The target was an HTH arsR-type domain-containing protein from Sphingomonas.

Target sequence: MELDRAVVAFAALAQATRLRTLQLLVGHDGREVRASDIAAALEVPSNTMSTHLAILNRAGLVKSVRNGREVLYSADPKAVHDLLGFAGETILPSDKRLKTRQ

Starting nanobody, numbered sequentially rather than by an antibody scheme: QVQLQESGGGLVQPGGSLRLSCAASGSIGSIVHMGWYRQAPGKQREPVAISKFAGTLKYAEPVKGRFTISRDNAQNKVYLQMNSLKPEDTAVYYCWLRELSAEEDSWGQGTQVTVSS

Here is the predicted structure of the unmutated complex.
Amino acid sequence: MELDRAVVAFAALAQATRLRTLQLLVGHDGREVRASDIAAALEVPSNTMSTHLAILNRAGLVKSVRNGREVLYSADPKAVHDLLGFAGETILPSDKRLKTRQ
Amino acid sequence: QVQLQESGGGLVQPGGSLRLSCAASGSIGSIVHMGWYRQAPGKQREPVAISKFAGTLKYAEPVKGRFTISRDNAQNKVYLQMNSLKPEDTAVYYCWLRELSAEEDSWGQGTQVTVSS
Repeated sequence: MELDRAVVAFAALAQATRLRTLQLLVGHDGREVRASDIAAALEVPSNTMSTHLAILNRAGLVKSVRNGREVLYSADPKAVHDLLGFAGETILPSDKRLKTRQ
Repeated sequence: QVQLQESGGGLVQPGGSLRLSCAASGSIGSIVHMGWYRQAPGKQREPVAISKFAGTLKYAEPVKGRFTISRDNAQNKVYLQMNSLKPEDTAVYYCWLRELSAEEDSWGQGTQVTVSS
């Protein structure tokens, strides 16, 4: 994952409702969920929830698919994995001991 | 299908305490909310305490400050600590959960709580 993409993804998660949304969708094992069900579970107004889902989708953290008149959402497990991998490899000093060469 | 098993009910004197436990098992989907309802004789089943997905805890007014709900998401368990029990708390207590996008809620068999001198 490139730096610019990671910055957008972290910014998308820097809000409580959006982080909770990702937790809910990841815990649902990638199955698709109506926006109304997510809004009800998090007790968020429908228009507010739609805005949060759009931010998460634009960041590549959730996928959307149209089912008739409804839009369904699921977590993108690869995008979530790539973001966590980026954080682990670039923020944490994984090679710090190897670079000290003692 | 989810199966809910309650324990910890019984007979207690006014002012006493009980702790209810409930474990969910079987084909469990994504649990959103877990909690406790109760039904007193001649009354409708009513919510007592609910642990919501985001960690929000909701209590019925008559039990606020006396009852405490807690939840173990890793083990799919929910608990109700009931302190300062009163005769009006006498009821069958039901474990309850709601799964994401489920059409029906899941209910336990109920455990009797009796508060009397």

All structures and outcomes described here are computational predictions, and none has been checked by experiment.

## Mutant 1: A54W

A54W, in the nanobody's CDR2 loop, improved predicted binding. Alanine had rested against target R20 and made a backbone hydrogen bond to it. Tryptophan lost that bond but touched both R20 and target L42, while binder F53 lost contact with target Q23. The broad ring probably repaid those losses by covering more surface. This mutant became the running best.

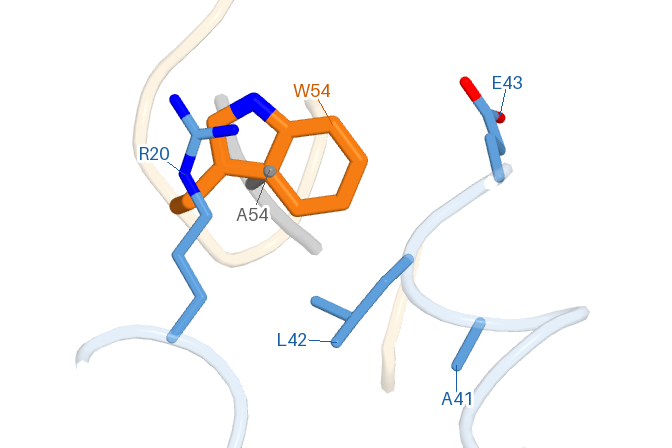
A54W beside target R20 and L42, with the old side chain gray, the new one orange and target residues blue. Each close-up shows one of several predicted models, with close polar atoms joined by dashes; the text counts only contacts that most of the models share.

## Mutant 2: I28Y+K52R+F53I

Combining I28Y+K52R+F53I sharply reduced predicted binding. In the running best, I28 in CDR1 had no steady contact, K52 formed a salt bridge with target E43, and F53 lay against target R20, L24 and L42. The mutant could not be placed reliably on the target, and no single swap could be blamed.

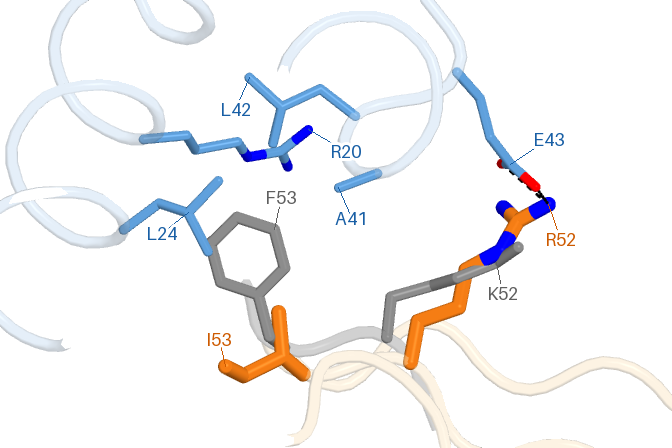
K52R and F53I with target R20, L24, L42 and E43.

## Mutant 3: S30T+W54M+L100F

S30T+W54M+L100F was predicted to be highly damaging. It altered a contact residue in every CDR: S30 had hydrogen-bonded to target H28, W54 had covered target R20 and L42, and L100 had sat among target L24, H28, V33 and D37. No dependable complex emerged to show which change mattered.

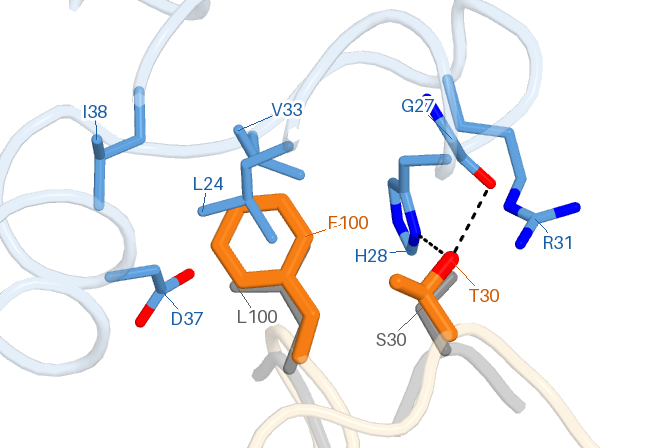
S30T and L100F near target L24, H28, V33 and D37.

## Mutant 4: L100D

Predicted binding was greatly reduced by L100D in CDR3. Leucine had occupied a partly hydrophobic patch that included target L24 and V33, whereas aspartate gave no convincing binding mode. It probably offered too little nonpolar surface, and its negative charge would have been unwelcome beside target D37.

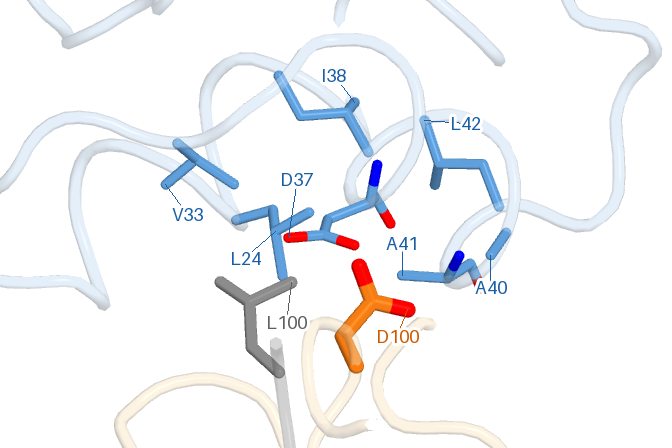
L100D laid onto the running best's pose, near target L24, V33 and D37.

## Mutant 5: W54F

Trimming the aromatic ring with W54F reduced predicted binding. Phenylalanine still touched target R20 and L42, and binder F53 even regained target Q23. The contacts alone did not explain the loss, though the smaller ring may have covered the same partners less fully.

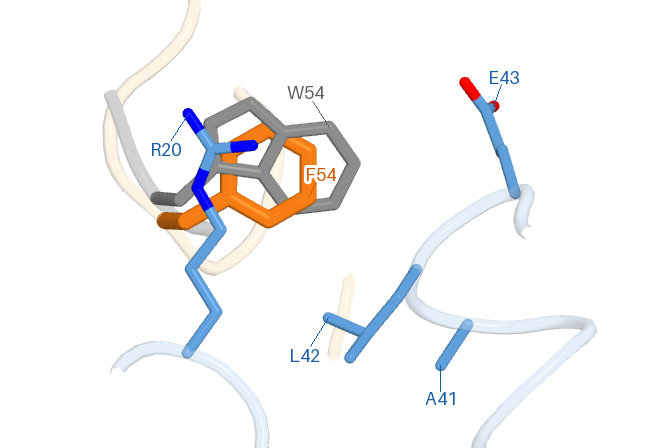
W54F beside target R20 and L42.

## Mutant 6: F53I

On its own, F53I was predicted to be severely damaging. The phenyl ring had spanned target R20, L24 and L42, and with isoleucine the nanobody had no well-defined placement. In this particular sequence background, a shorter, branched side chain apparently could not stand in for the ring.

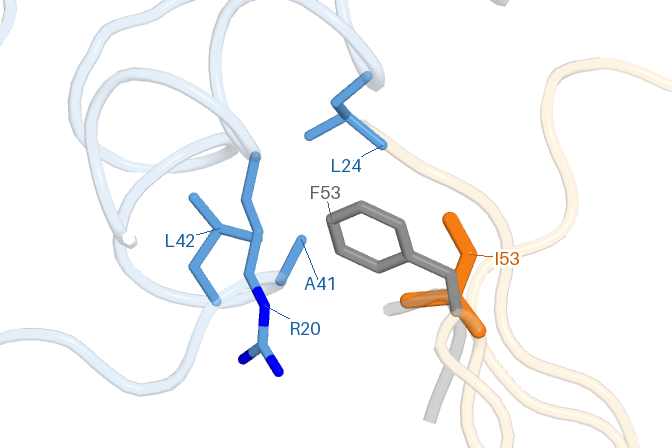
F53I with target R20, L24 and L42.

## Mutant 7: H33I+L100D

H33I+L100D left predicted binding much reduced. It removed the CDR1 histidine that had hydrogen-bonded to the backbone of target A41, and again replaced the leucine beside target D37 with an acid. No reliable complex resulted. Since L100D had been so harmful alone, this said little about H33I.

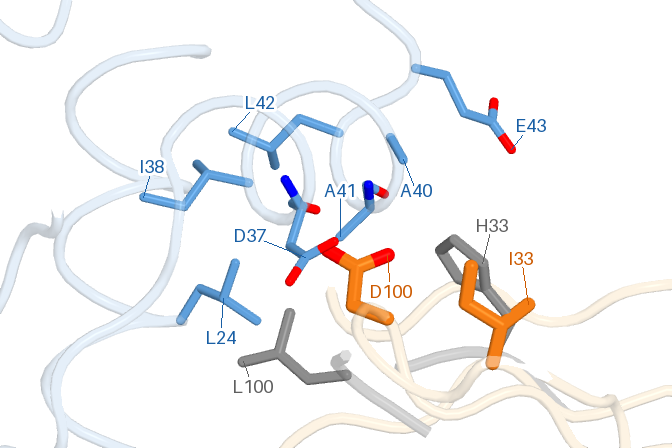
H33I and L100D laid onto the running best's pose, near target L24, D37 and A41.

## Mutant 8: I28Y+H33L

The CDR1 pair I28Y+H33L was predicted to be advantageous. Y28 only grazed target R31, where isoleucine had made no lasting contact, and L33 gave up the hydrogen bond to target A41.

More happened nearby. Binder S30 traded a hydrogen bond to target H28 for bonds to the backbone of target L24 and G27, and settled against L24 as binder L100 lost touch with it. The pair may have helped by reseating CDR1, though neither swap could take sole credit. Both joined A54W in the running best.

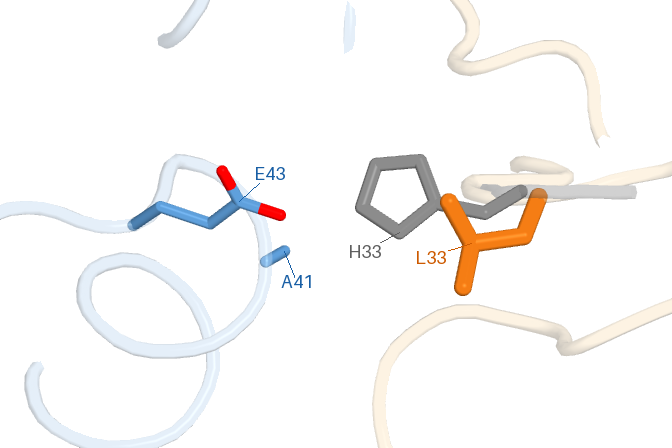
H33L near target A41 and E43.

## Mutant 9: L100V

L100V strongly reduced predicted binding. Leucine had leaned on target H28 and V33, while the valine mutant could not be positioned with confidence. Valine is also hydrophobic, but it is shorter and branches closer to the backbone, suggesting that reach and shape mattered here.

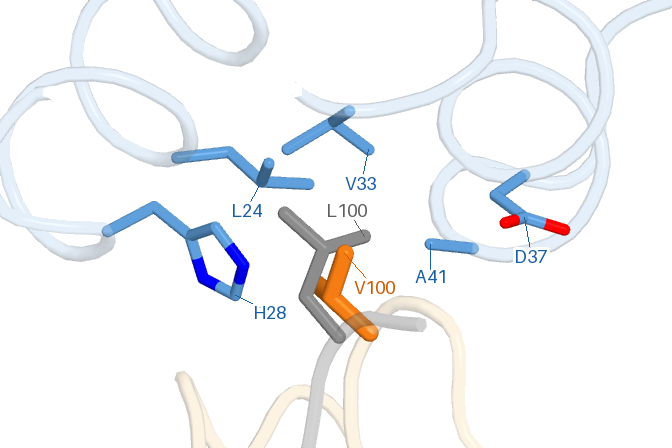
L100V with target L24, H28, V33 and D37.

## Mutant 10: Y28N+S101K

Y28N+S101K was predicted to be very damaging. N28 replaced a faint touch on target R31 with a backbone hydrogen bond. In CDR3, K101 lost serine's hydrogen bond to target D37, but bonded to the backbone of target E32 and lay along V33 and D37.

Meanwhile, binder L100 regained target L24, while binder S30 lost its hold on L24 and a backbone hydrogen bond to target H28. Loosening S30 may have cost more than the new contacts supplied.

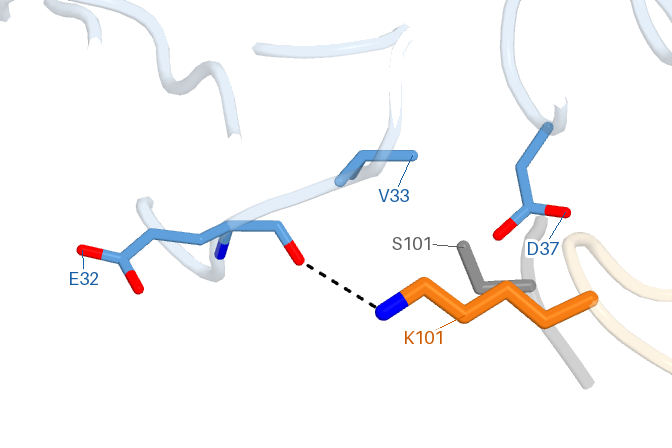
S101K beside target E32, V33 and D37.

## Mutant 11: F53I+S101G+E103S

With F53I+S101G+E103S, predicted binding was essentially unchanged. I53 kept only a light touch on target L24, G101 lost the hydrogen bond to target D37, and CDR3 position 103 had no steady contact either way.

Elsewhere, binder W54 spread onto target Q23 and L24, and binder S27 hydrogen-bonded to target R31. These gains may explain why F53I was tolerated in this company. The running best stayed as it was.

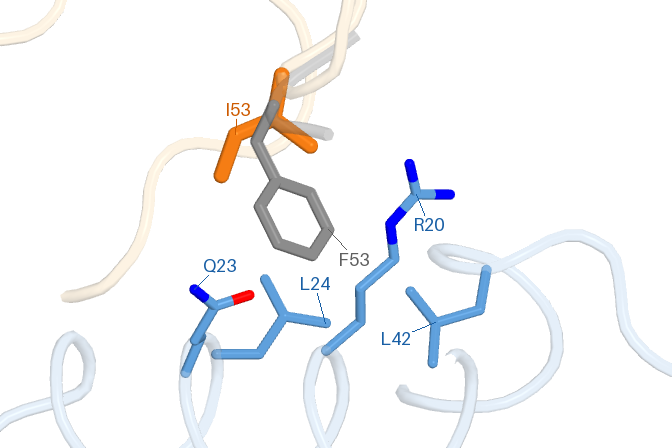
F53I with target R20, Q23, L24 and L42.

## Mutant 12: V32N+F53Y+S101G

Predicted binding was heavily reduced by V32N+F53Y+S101G. V32 in CDR1 had rested on target A41, F53 on target R20, L24 and L42, and S101 had bonded to target D37. The mutant had no trustworthy pose. Adding polar groups at two largely nonpolar contacts was a plausible cause, but neither swap was tested alone.

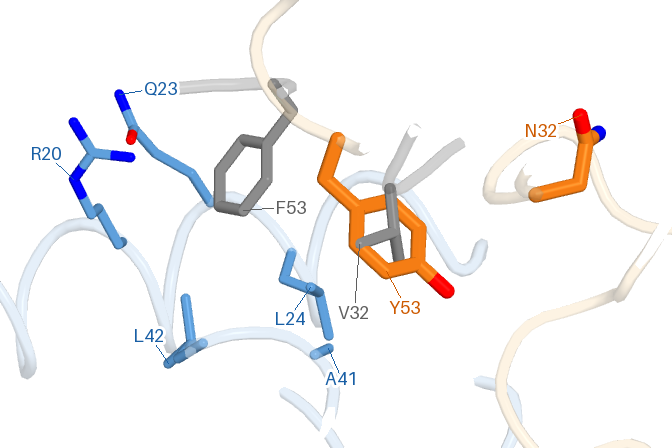
V32N and F53Y near target R20, L24, A41 and L42.

## Mutant 13: S101R

The single swap S101R was predicted to be highly damaging. Serine had hydrogen-bonded to target D37, and although arginine can pair with aspartate, no convincing complex formed. Together with the earlier lysine-containing mutant, this suggested that a long, positive side chain fitted poorly here despite the neighboring acid.

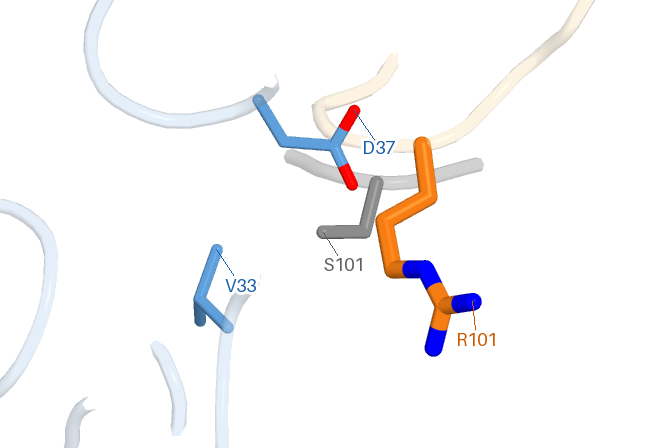
S101R beside target V33 and D37.

## Mutant 14: S30V+F53E+W54Q

S30V+F53E+W54Q drastically reduced predicted binding. Valine removed the hydroxyl from a serine bonded to the backbone of target L24, G27 and H28. The other swaps replaced both rings over target R20, L24 and L42 with polar side chains. Any of these changes could have explained why the nanobody found no clear placement.

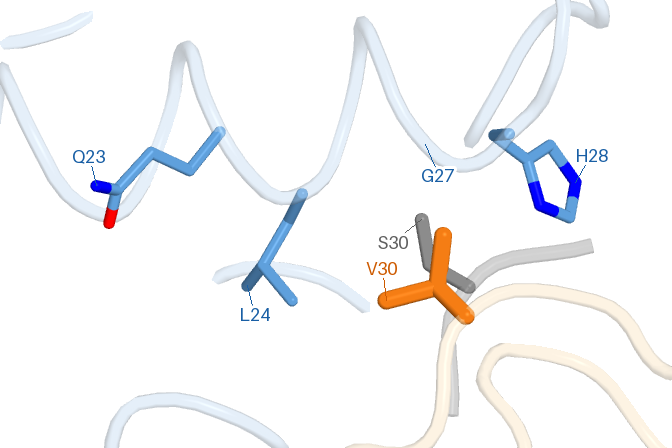
S30V with target L24, G27 and H28.

## Mutant 15: K52R+F53I+S101G

K52R+F53I+S101G improved predicted binding. R52 kept lysine's salt bridge to target E43, pressed against that residue, and added hydrogen bonds to the backbone of target A40 and A41. Arginine's broad, positive tip is well suited to carbonyls exposed near the end of a helix.

I53 retained only target L24, while binder W54 extended onto target Q23 and L24. G101 lost the bond to target D37, and binder L100 gained a backbone hydrogen bond to target H28. Comparison with mutant 11 pointed toward K52R as the helpful swap, although the two also differed at position 103. All three swaps entered the running best.

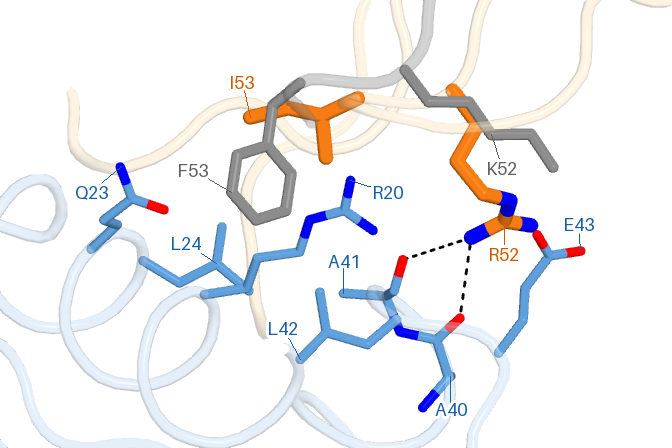
K52R and F53I with target L24, A40, A41 and E43.

## Mutant 16: G29S+W54L+A102S

G29S+W54L+A102S was predicted to be severely damaging. G29 in CDR1 had skimmed target G27, H28 and R31, while A102 in CDR3 had no steady partner. Replacing W54, which by then covered target R20, Q23, L24 and L42, was a likely contributor, but there was no reliable structure to confirm it.

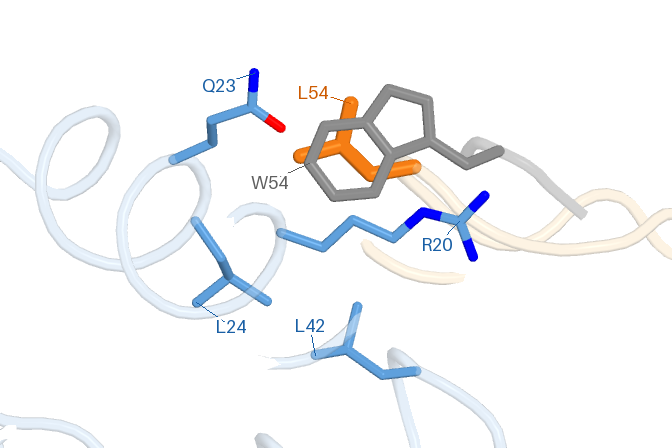
W54L beside target R20, Q23, L24 and L42.

## Mutant 17: G29A+L100F

Predicted binding was greatly reduced with G29A+L100F. Both swaps added bulk near target H28, and L100 had also fitted against target V33 and D37. Crowding or the loss of glycine's flexibility may have been responsible, though the mutant's placement was too uncertain to tell.

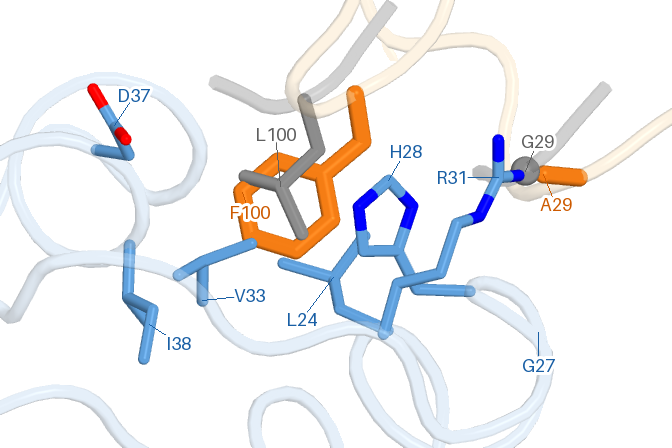
G29A and L100F near target G27, H28, V33 and D37.

## Mutant 18: G29M+S30R+W54H

G29M+S30R+W54H was predicted to be very damaging. It put long side chains where two small CDR1 residues had approached target G27 and H28, and shrank the ring covering target R20, Q23, L24 and L42. No credible complex emerged, perhaps because one site was overfilled and the other underfilled.

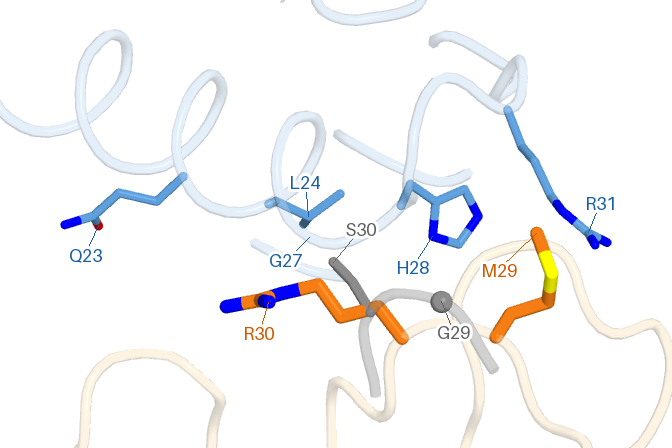
G29M and S30R with target L24, G27, H28 and R31.

## The resulting design

Mutant 15 was the overall best. It carried I28Y+H33L+K52R+F53I+A54W+S101G, its interface was modelled with confidence, and its predicted binding was greatly improved over the start.

Final sequence: QVQLQESGGGLVQPGGSLRLSCAASGSYGSIVLMGWYRQAPGKQREPVAISRIWGTLKYAEPVKGRFTISRDNAQNKVYLQMNSLKPEDTAVYYCWLRELGAEEDSWGQGTQVTVSS

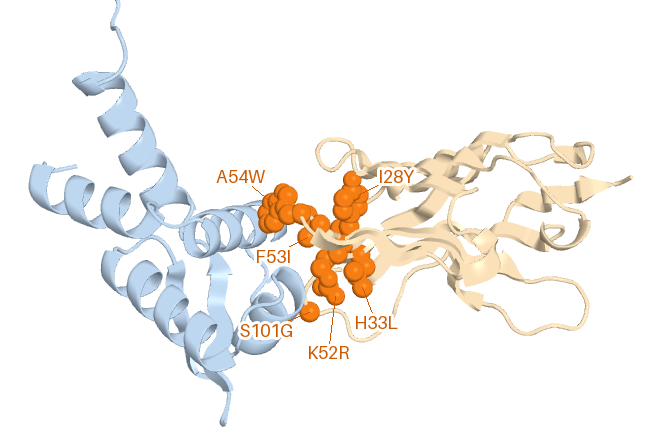
The whole final complex, with the target pale blue, the binder pale orange and side chains that differ from the start as orange spheres.

## What this target wants

The predictions favored a large aromatic at binder position 54, with tryptophan covering target R20, Q23, L24 and L42. Beside it, they favored a hydrophobic residue at 53, although isoleucine worked only in some backgrounds. At 52 they favored a positive side chain facing target E43, with arginine also reaching the backbone of A40 and A41.

In CDR1, the preferred arrangement kept G29 and S30 small, with serine hydrogen-bonding to the target helix, and placed V32 on target A41. In CDR3, it paired L100, against target H28, V33 and D37, with serine or glycine at 101. Target R31 took a hydrogen bond from binder S27 and a salt bridge from binder E99, though neither binder position was varied.

Single swaps argued against aspartate or valine at 100, arginine at 101 and phenylalanine at 54. Combined swaps warned, less directly, against bulk at 29 and 30, phenylalanine at 100, and polar residues at 32, 53 and 54. The predictions also favored judging each swap in context: all three swaps of the much poorer mutant 2 ended up in the best design, where H33L and S101G accompanied them.